# Mutating a nanobody against a response regulatory domain

The target was a response regulatory domain-containing protein from Gammaproteobacteria.

Target sequence: MSDVAPTLLAIVELGGYPNLTPLYRSLGFEVEVVASQRKAQAALKRRIPDVIVAEYNFQSDFRDRTSNLETLMARLQRHPEVKVICFYQSEYRHKLDAMTARFPVFEAIAFPIEPARVEAALRRAVTPSD

Starting nanobody, numbered sequentially along the chain: QVQLVESGGGLVQPGGSLRLSCAASGFDFDDYAMNWVRQPPGKGLEWVSAINDDGGYIYYADSVEGRFTIIRDNDKKMVYLQMTSLKTEDTAVYYCARVNIDEDSIGDFYIIPEGQGTQVTVSS

Here is the predicted structure of the unmutated complex.
């Protein structure tokens, strides 16, 4: 167990789930919450967190079929130690699977978001890997 | 202080159109996704639509997709909801909302209405 509190960046873009900050702090994380990908990019320039909790949001527009998470994961290529947990809607699972084949995430959690599932994932995220 | 002022509601017939406006102040509007939520009579809040901070990602509830269009104008700090093909089940008070991450005001959920809303009534 590290003497330094683990850090968590929560990127709450659409926010269709319970306020999880009290849970994160109860698990011992130092928490930063941002409300946009732009703010998330700025936060990453200042400090690389141990864990990122993010939303997978997929927009099917006519000219660009990328996701918000794909952009984030491309930024994180230089930081493979960062554990990304993403929240997704089941109807977009096939799109998420295609993205994670290129950019693996630590764990993906389907809506509706239950705090207990998030807690279990976070406990695994801070456990040393084999 | 965060202020969100909704306007543009009214009484319309089924099949009609209406455009709602939301004027935002008191926060860095350009850095937030904006949402429309609605409260039908005697019911809880129902999410309607969202648009991310720069307008690159737009989302709709299934019940309104194809009929409603969300638009934002970051220069004017405005969000709009263009509604067409209105149905009686669209009758509700409509609120715009941002994600609330402020520790002093956040409750159990990130999205809460902060303004008074604007009434939309669809009735023949």
């Amino acid at each position: 167990m590290s003497d330094v509190a683990p850090t968590l960046l929560a990127i709450v873009e659409l926010g269709g789930y319970p306020n999880l900050t009290p849970l994160y702090r109860s698990l011992g994380f130092e928490v930063e919450v941002v409300a946009s990908q732009r703010k998330a990019q700025a936060a990453l320039k200042r400090r690389i967190p141990d864990v990122i909790v993010a939303e997978y949001n997929f927009q099917s527009d006519f000219r660009d079929r990328t996701s918000n998470l794909e952009t984030l994961m491309a930024r994180l290529q230089r930081h493979p130690e960062v554990k990304v947990i993403c929240f997704y809607q089941s109807e977009y699972r096939h799109k998420l699977d295609a993205m994670t084949a290129r950019f693996p995430v630590f764990e993906a959690i389907a809506f509706p978001i239950e705090p207990a599932r998030v807690e279990a994932a976070l406990r695994r995220a801070v456990t040393p890997s084999d | 202080q965060v202020q969100l002022v909704e306007s543009g509601g009214g009484l319309v017939q089924p099949g009609g159109s209406l455009r709602l406006s939301c004027a935002a102040s008191g926060f860095d509007f350009d850095d937030y996704a904006m949402n429309w939520v609605r409260q039908p009579p005697g019911k809880g809040l129902e999410w309607v639509s969202a648009i991310n901070d720069d307008g690159g990602y737009i989302y709709y509830a299934d019940s309104v997709e194809g009929r409603f269009t969300i638009i934002r104008d970051n220069d004017k700090k405005m969000v709009y909801l263009q509604m067409t093909s209105l149905k009686t089940e669209d009758t509700a008070v409509y609120y715009c909302a941002r994600v609330n991450i402020d520790e002093d005001s956040i409750g159990d959920f990130y999205i809460i209405p902060e303004g008074q809303g604007t009434q939309v009534t669809v009735s023949s």

Every structure and outcome here came from computational prediction, and none was measured in an assay.

## 1. D108N and F109L

In the nanobody's CDR3, D108 shared a backbone hydrogen bond with target N19, while F109 lay against target Y17 and P18. Together, D108N and F109L left predicted affinity about the same and were not kept. N108 made only glancing contacts, but L109 reached target V12 and paired its backbone with G16 and Y17. The new bonds may have offset the lost one.

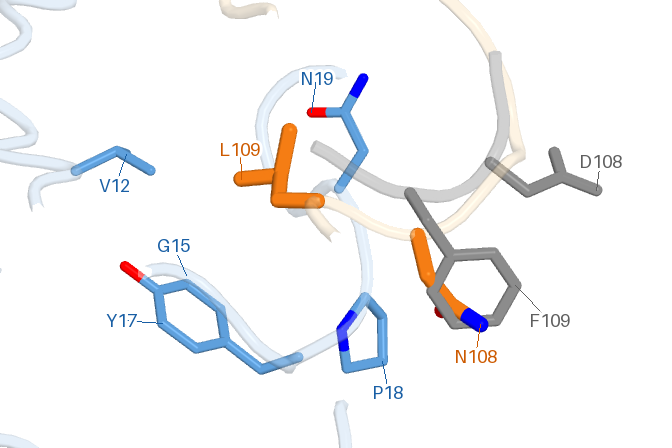
D108N and F109L near target V12, G15, Y17, P18 and N19, with old side chains gray, new ones orange and target residues blue. Here and below, any dashes link polar atoms that lie close in one sampled model; the text follows the consensus of the predictions, so the two can differ.

## 2. G107K

G107K replaced a CDR3 glycine whose backbone hydrogen-bonded to target N19. The mutation was expected to enhance affinity, and this design became the parent sequence. K107 kept the same bond without forming a salt bridge; binder Y110 gained a hydrogen bond to target N19, and binder V99 lost touch with target L14. Replacing a flexible glycine may have steadied the loop.

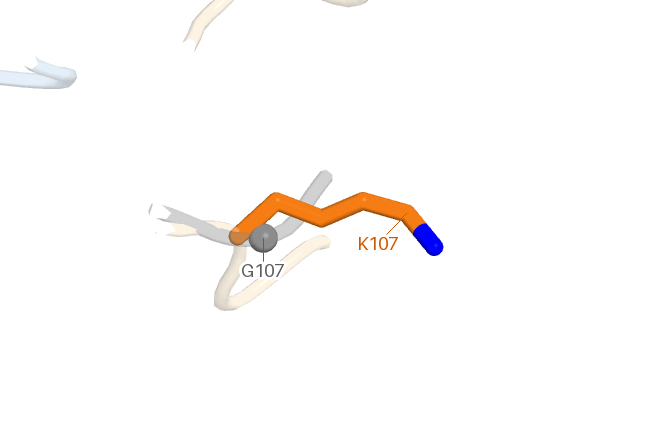
G107K, with no target residue near enough to be drawn.

## 3. F109Y

F109Y added a hydroxyl to the binder ring resting on target Y17 and P18. Predicted affinity fell, so phenylalanine stayed. Y109 left P18, touched target V12 and made hydrogen bonds to G16, Y17 and N19. These contacts did not explain the decline, particularly since L109 had shifted similarly in design 1.

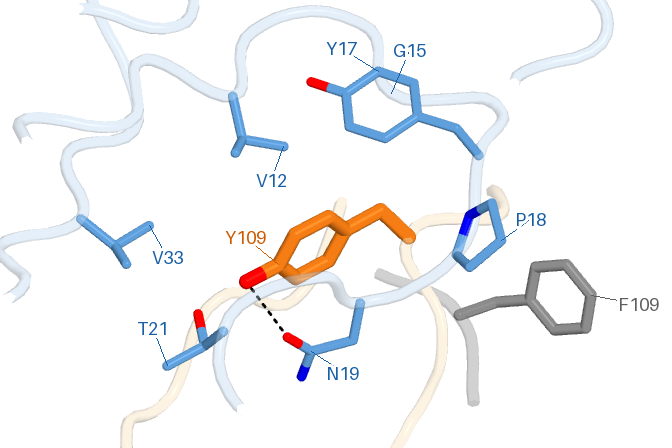
F109Y beside target V12, Y17, P18 and N19.

## 4. N35R and Y59L

Binder N35, just after CDR1, only grazed target L14, whereas Y59, at the edge of CDR2, nestled against target L14, N57, F58 and Q59. Combining N35R with Y59L was expected to reduce affinity sharply, and both were dropped. The nanobody could no longer be placed reliably on the target. Either a crowded arginine or the missing aromatic ring could have been responsible.

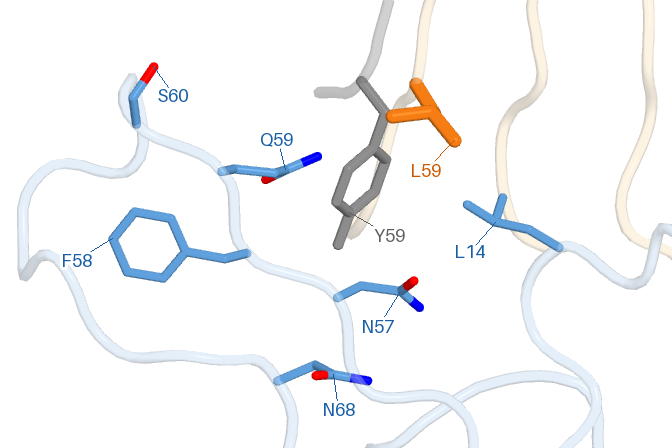
Y59L among target L14, N57, F58 and Q59.

## 5. I111L

I111L altered a CDR3 residue that brushed target L14 and G15. Expected affinity rose, and the mutation joined G107K in the parent sequence. L111 formed a backbone hydrogen bond with target G15. Elsewhere, binder Y60 settled against target S60, and binder E103 regained its original salt bridge with target R25. Moving the side-chain branch away from the main chain probably let the backbone approach the target loop more easily.

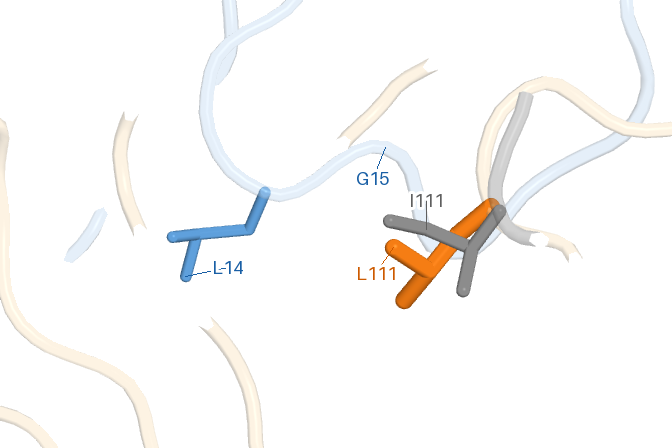
I111L next to target L14 and G15.

## 6. A33L and G56L

A33L in CDR1 and G56L in CDR2 enlarged two small residues. A33 had lightly touched target E13 and L14, and G56 had skimmed target Q59. The pair brought a large predicted loss of affinity and was discarded. L33 pressed against E13 and L14 while L56 stayed peripheral, but binder A50 lost target L14, and binder I58 and Y60 lost contacts with target S60. Added bulk at either site may have displaced CDR2.

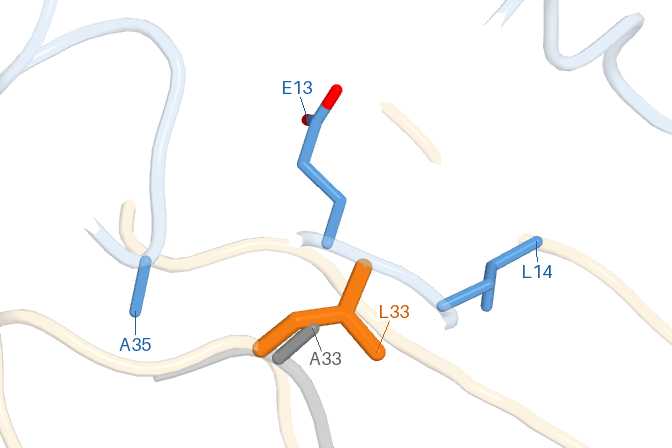
A33L with target E13, L14 and A35.

## 7. Y110S

Y110S removed a CDR3 ring that contacted target V12, G15, Y17, P18 and N19, with hydrogen bonds to L20 and T21. Affinity was expected to hold about level, and the parent sequence stood. S110 bonded instead to the backbone of target G16 and Y17, while binder F109 picked up G16. A short hydroxyl side chain engaging the loop's main chain apparently compensated for the ring.

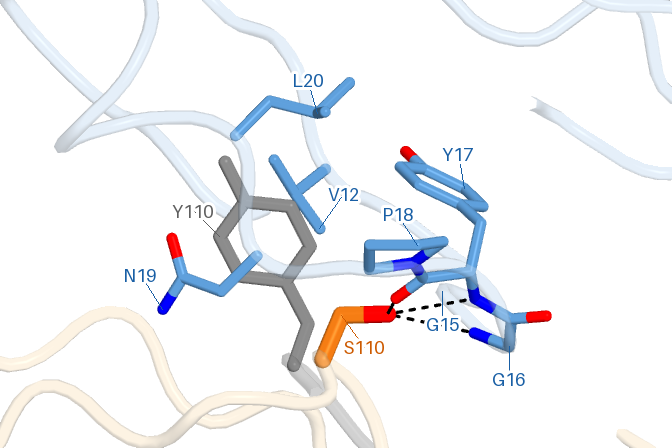
Y110S alongside target V12 and the loop from G15 to L20.

## 8. Y32W

In CDR1, Y32 leaned on target A35. Y32W was expected to reduce affinity greatly and was not adopted. W32 still touched A35, but CDR3 rearranged: among other changes, binder V99 lost target V12 and binder D108 lost its bond to target N19. The larger indole may have disturbed the seating of the neighboring loop.

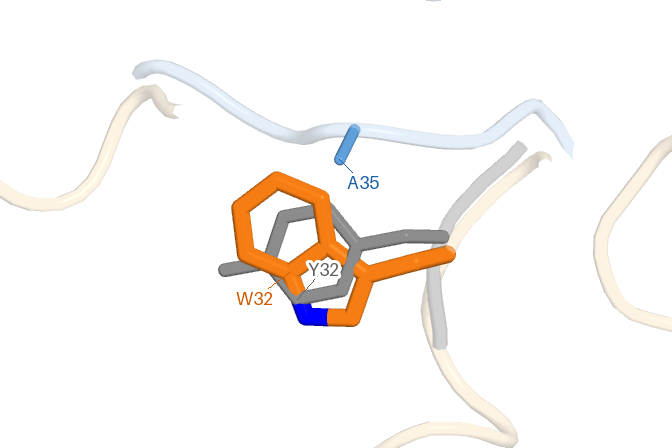
Y32W beside target A35.

## 9. L111Q

L111Q put a polar side chain on the CDR3 residue whose backbone paired with target G15. Predicted affinity hardly moved, so leucine remained. Q111 lay against G15 and hydrogen-bonded to the backbone of target L14, while binder K107 lost its bond to target N19. Like leucine, glutamine lacks isoleucine's beta branch, which may have mattered more here than hydrophobicity.

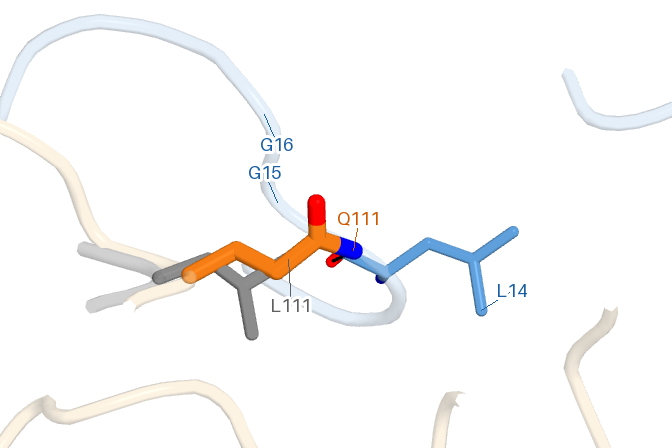
L111Q near target L14, G15 and G16.

## 10. A50M

A50M lengthened a side chain at the base of CDR2 that already touched target L14. A steep drop in affinity was predicted, and alanine was retained. M50 still contacted L14, now joined by binder W47, but binder Y59 lost that contact, and binder I58 and Y60 lost their backbone bonds to target S60. Methionine probably overfilled the space around L14 and pushed the adjacent binder strand away.

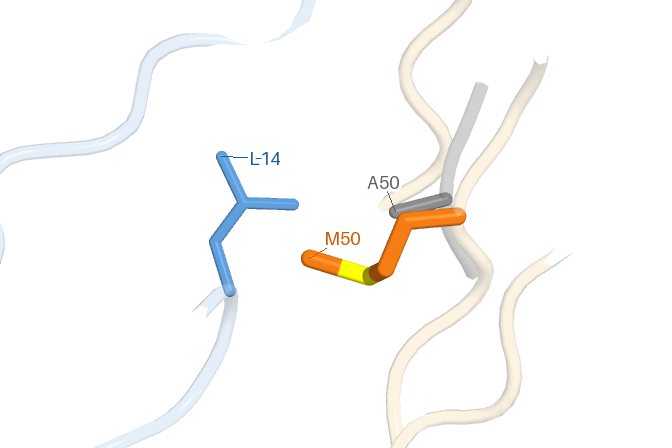
A50M against target L14.

## 11. I58T

I58, in CDR2, used its backbone to hydrogen-bond with target Q59 and S60. I58T had little effect on expected affinity and was not carried forward. T58 kept the Q59 bond, although the S60 bond and binder Y60's packing against S60 disappeared. Since this position worked through its main chain, another beta-branched residue may have been an adequate substitute.

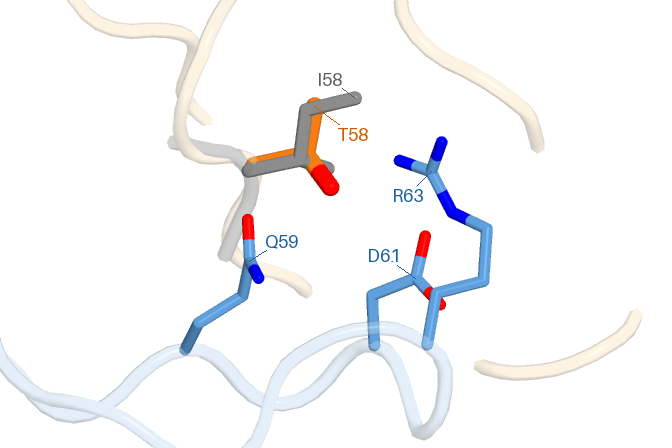
I58T with target Q59, D61 and R63.

## 12. D108Y

D108Y placed an aromatic ring where the CDR3 aspartate paired its backbone with target N19. The mutation was expected to reduce affinity markedly and was set aside. Y108 rested on target P18 without the N19 bond, and binder A50 and V99 lost contact with target L14 and V12, respectively. The ring seemed to gain its contact at the expense of the wider fit.

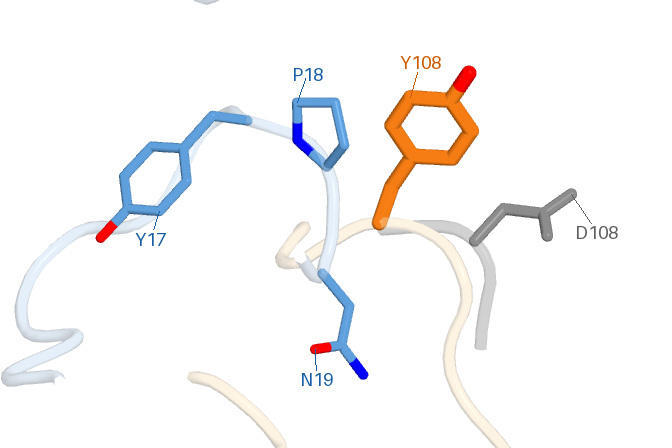
D108Y near target Y17, P18 and N19.

## 13. D108S

D108S exchanged the same aspartate, backbone-bonded to target N19, for a small polar residue. Modelled affinity declined, leaving the parent sequence unchanged. S108 only skimmed the target loop, and neither it nor binder K107 retained a bond to N19. Aspartate may have supported the local turn better than serine or tyrosine. Asparagine had also lost the bond, but its effect could not be separated from that of F109L.

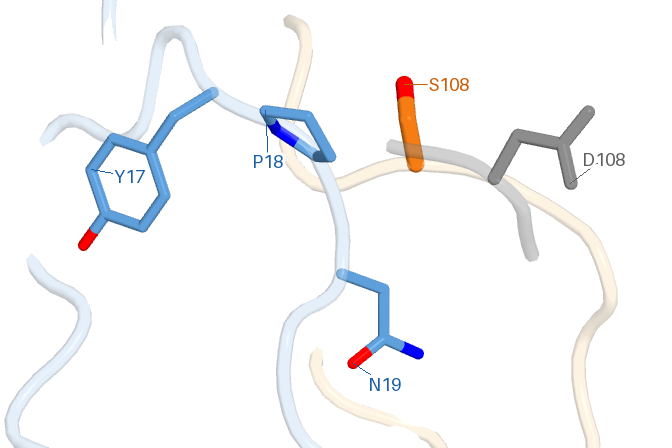
D108S beside target Y17, P18 and N19.

## 14. S105Q and Y110T

This design combined S105Q and Y110T in CDR3. S105 had no persistent target partner, while Y110 spanned target V12 and much of the loop from G15 to T21. The pair was expected to enhance affinity, and both entered the parent sequence. Q105 still had no stable contact. T110 bonded to the backbone of target G16 and Y17, as serine had, and also fitted against V12, Y17 and N19. Threonine's extra methyl group offered a plausible explanation, but neither mutation was tested alone.

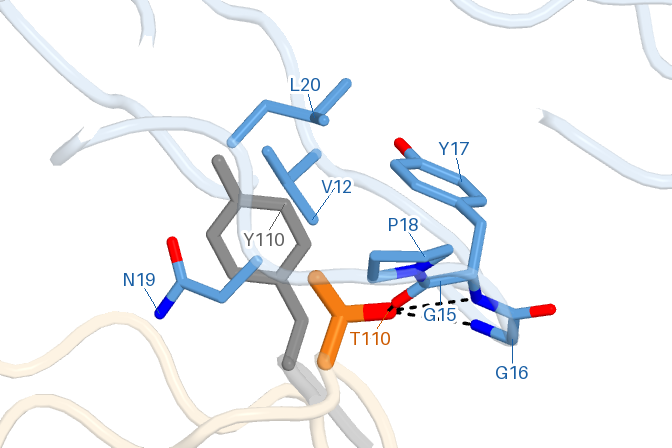
Y110T with target V12 and the loop from G15 to L20.

## 15. Y59S

Y59S stripped away the binder ring seated among target L14, N57, F58 and Q59. Predicted affinity dropped steeply, so tyrosine stayed. No dependable binding arrangement emerged. This single mutation suggested that the broad aromatic surface anchored the nanobody across two target loops, consistent with design 4.

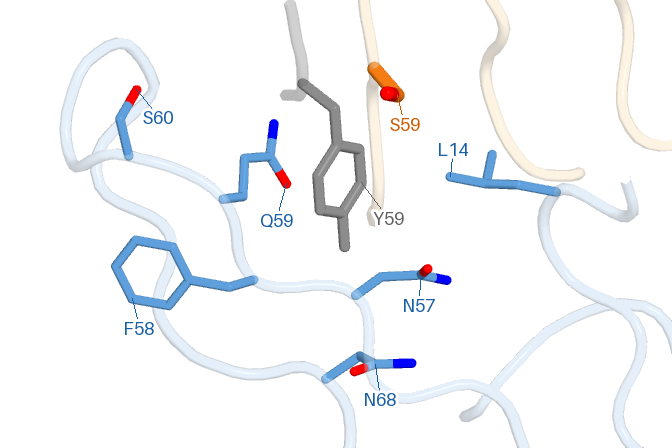
Y59S amid target L14, N57, F58 and Q59.

## 16. D31I

D31, in CDR1, formed salt bridges with R38 and K39 on a target helix. With D31I came a large expected reduction in affinity, and the mutation was rejected. I31 still lay along K39 but could pair with neither positive charge, and several CDR3 contacts shifted. Losing charge complementarity was the likeliest cause.

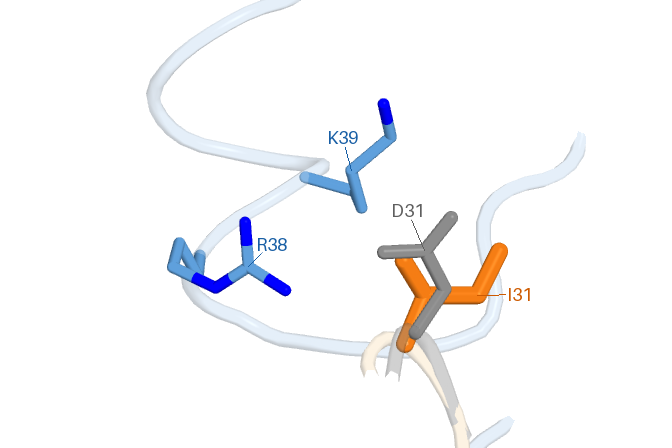
D31I facing target R38 and K39.

## 17. D31L and I101M

D31L replaced the binder aspartate bridging target R38 and K39, while I101M changed a CDR3 residue lying across target V12, V33, V34 and A35. Affinity was predicted to be much weaker, and neither was kept. L31 touched K39 without the salt bridges, M101 retained only V12 and V33, and binder E103 lost its bridge to target R25. Given D31I, the missing charge could have sufficed, leaving methionine's contribution uncertain.

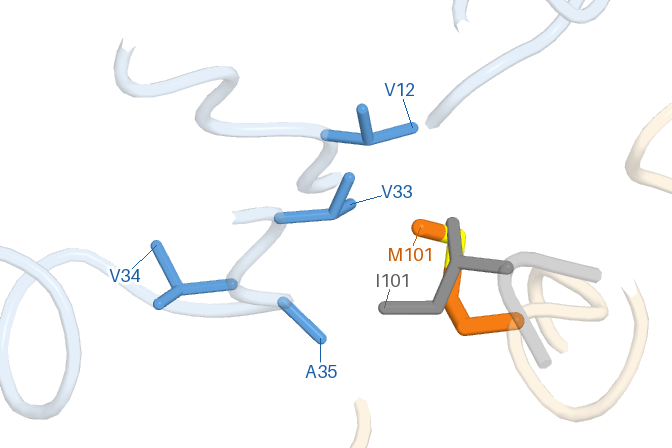
I101M over target V12, V33, V34 and A35.

## 18. V99Y and K107H

V99Y and K107H both lay in CDR3, where V99 touched target V12 and L14 and the K107 backbone bonded to target N19. Together they were expected to reduce affinity severely, and the parent sequence stood. The complex was too uncertain for contacts to be assigned. Tyrosine may have been too large for valine's hydrophobic niche, though histidine could also have contributed.

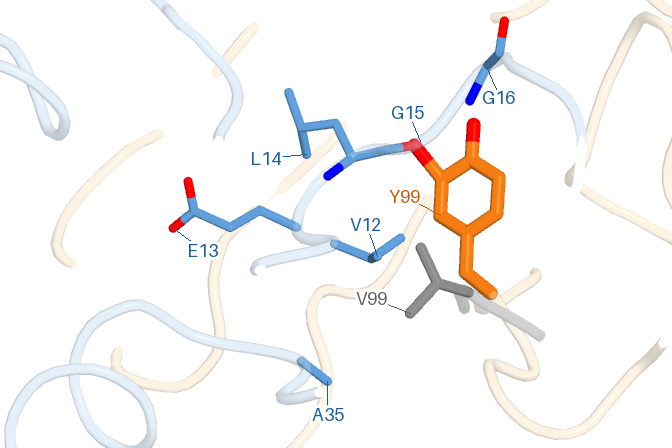
V99Y near target V12, E13, L14, G15, G16 and A35.

## The best design and what the target favored

Design 14 was the best overall, carrying S105Q, G107K, Y110T and I111L. Its interface was confidently modelled, and its predicted affinity was far above that of the starting nanobody.

Final sequence: QVQLVESGGGLVQPGGSLRLSCAASGFDFDDYAMNWVRQPPGKGLEWVSAINDDGGYIYYADSVEGRFTIIRDNDKKMVYLQMTSLKTEDTAVYYCARVNIDEDQIKDFTLIPEGQGTQVTVSS

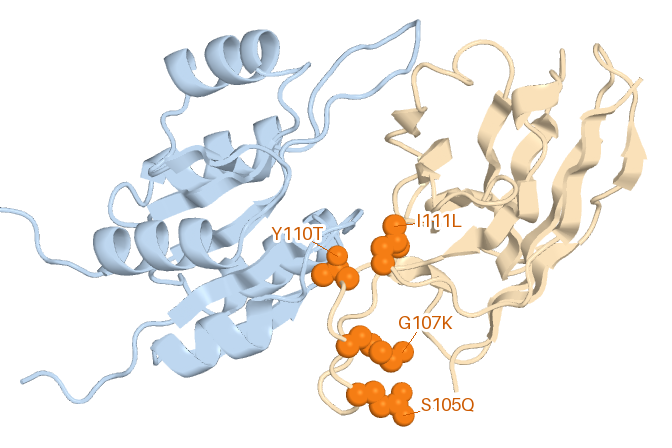
The final complex, with the target pale blue, the binder pale orange and side chains that differ from the start as orange spheres.

The predictions favored a CDR3 that followed the target's G15 to N19 loop through backbone hydrogen bonds. That meant lysine over glycine at binder position 107, aspartate at 108, phenylalanine over tyrosine at 109, and leucine or glutamine at 111. Position 110 did not need a ring: serine was tolerated, and threonine was favored in combination with Q105.

Around target V12 and L14, the preferred binder kept a close hydrophobic fit, with a small A50, aliphatic V99 and I101, and an aromatic Y59 reaching across to the target's N57 to Q59 loop. It also met the target's basic residues with acids. The evidence was strongest for binder D31 opposite target R38 and K39; binder D53 and E103 bridged to target R38 and R25, respectively, but were never mutated.

The predictions argued against removing the charge at binder position 31 or the ring at 59, and against adding bulk at 32, 50 or 108. Larger residues at 33, 35, 56 and 99 were also suspect, although each was tried only alongside another mutation.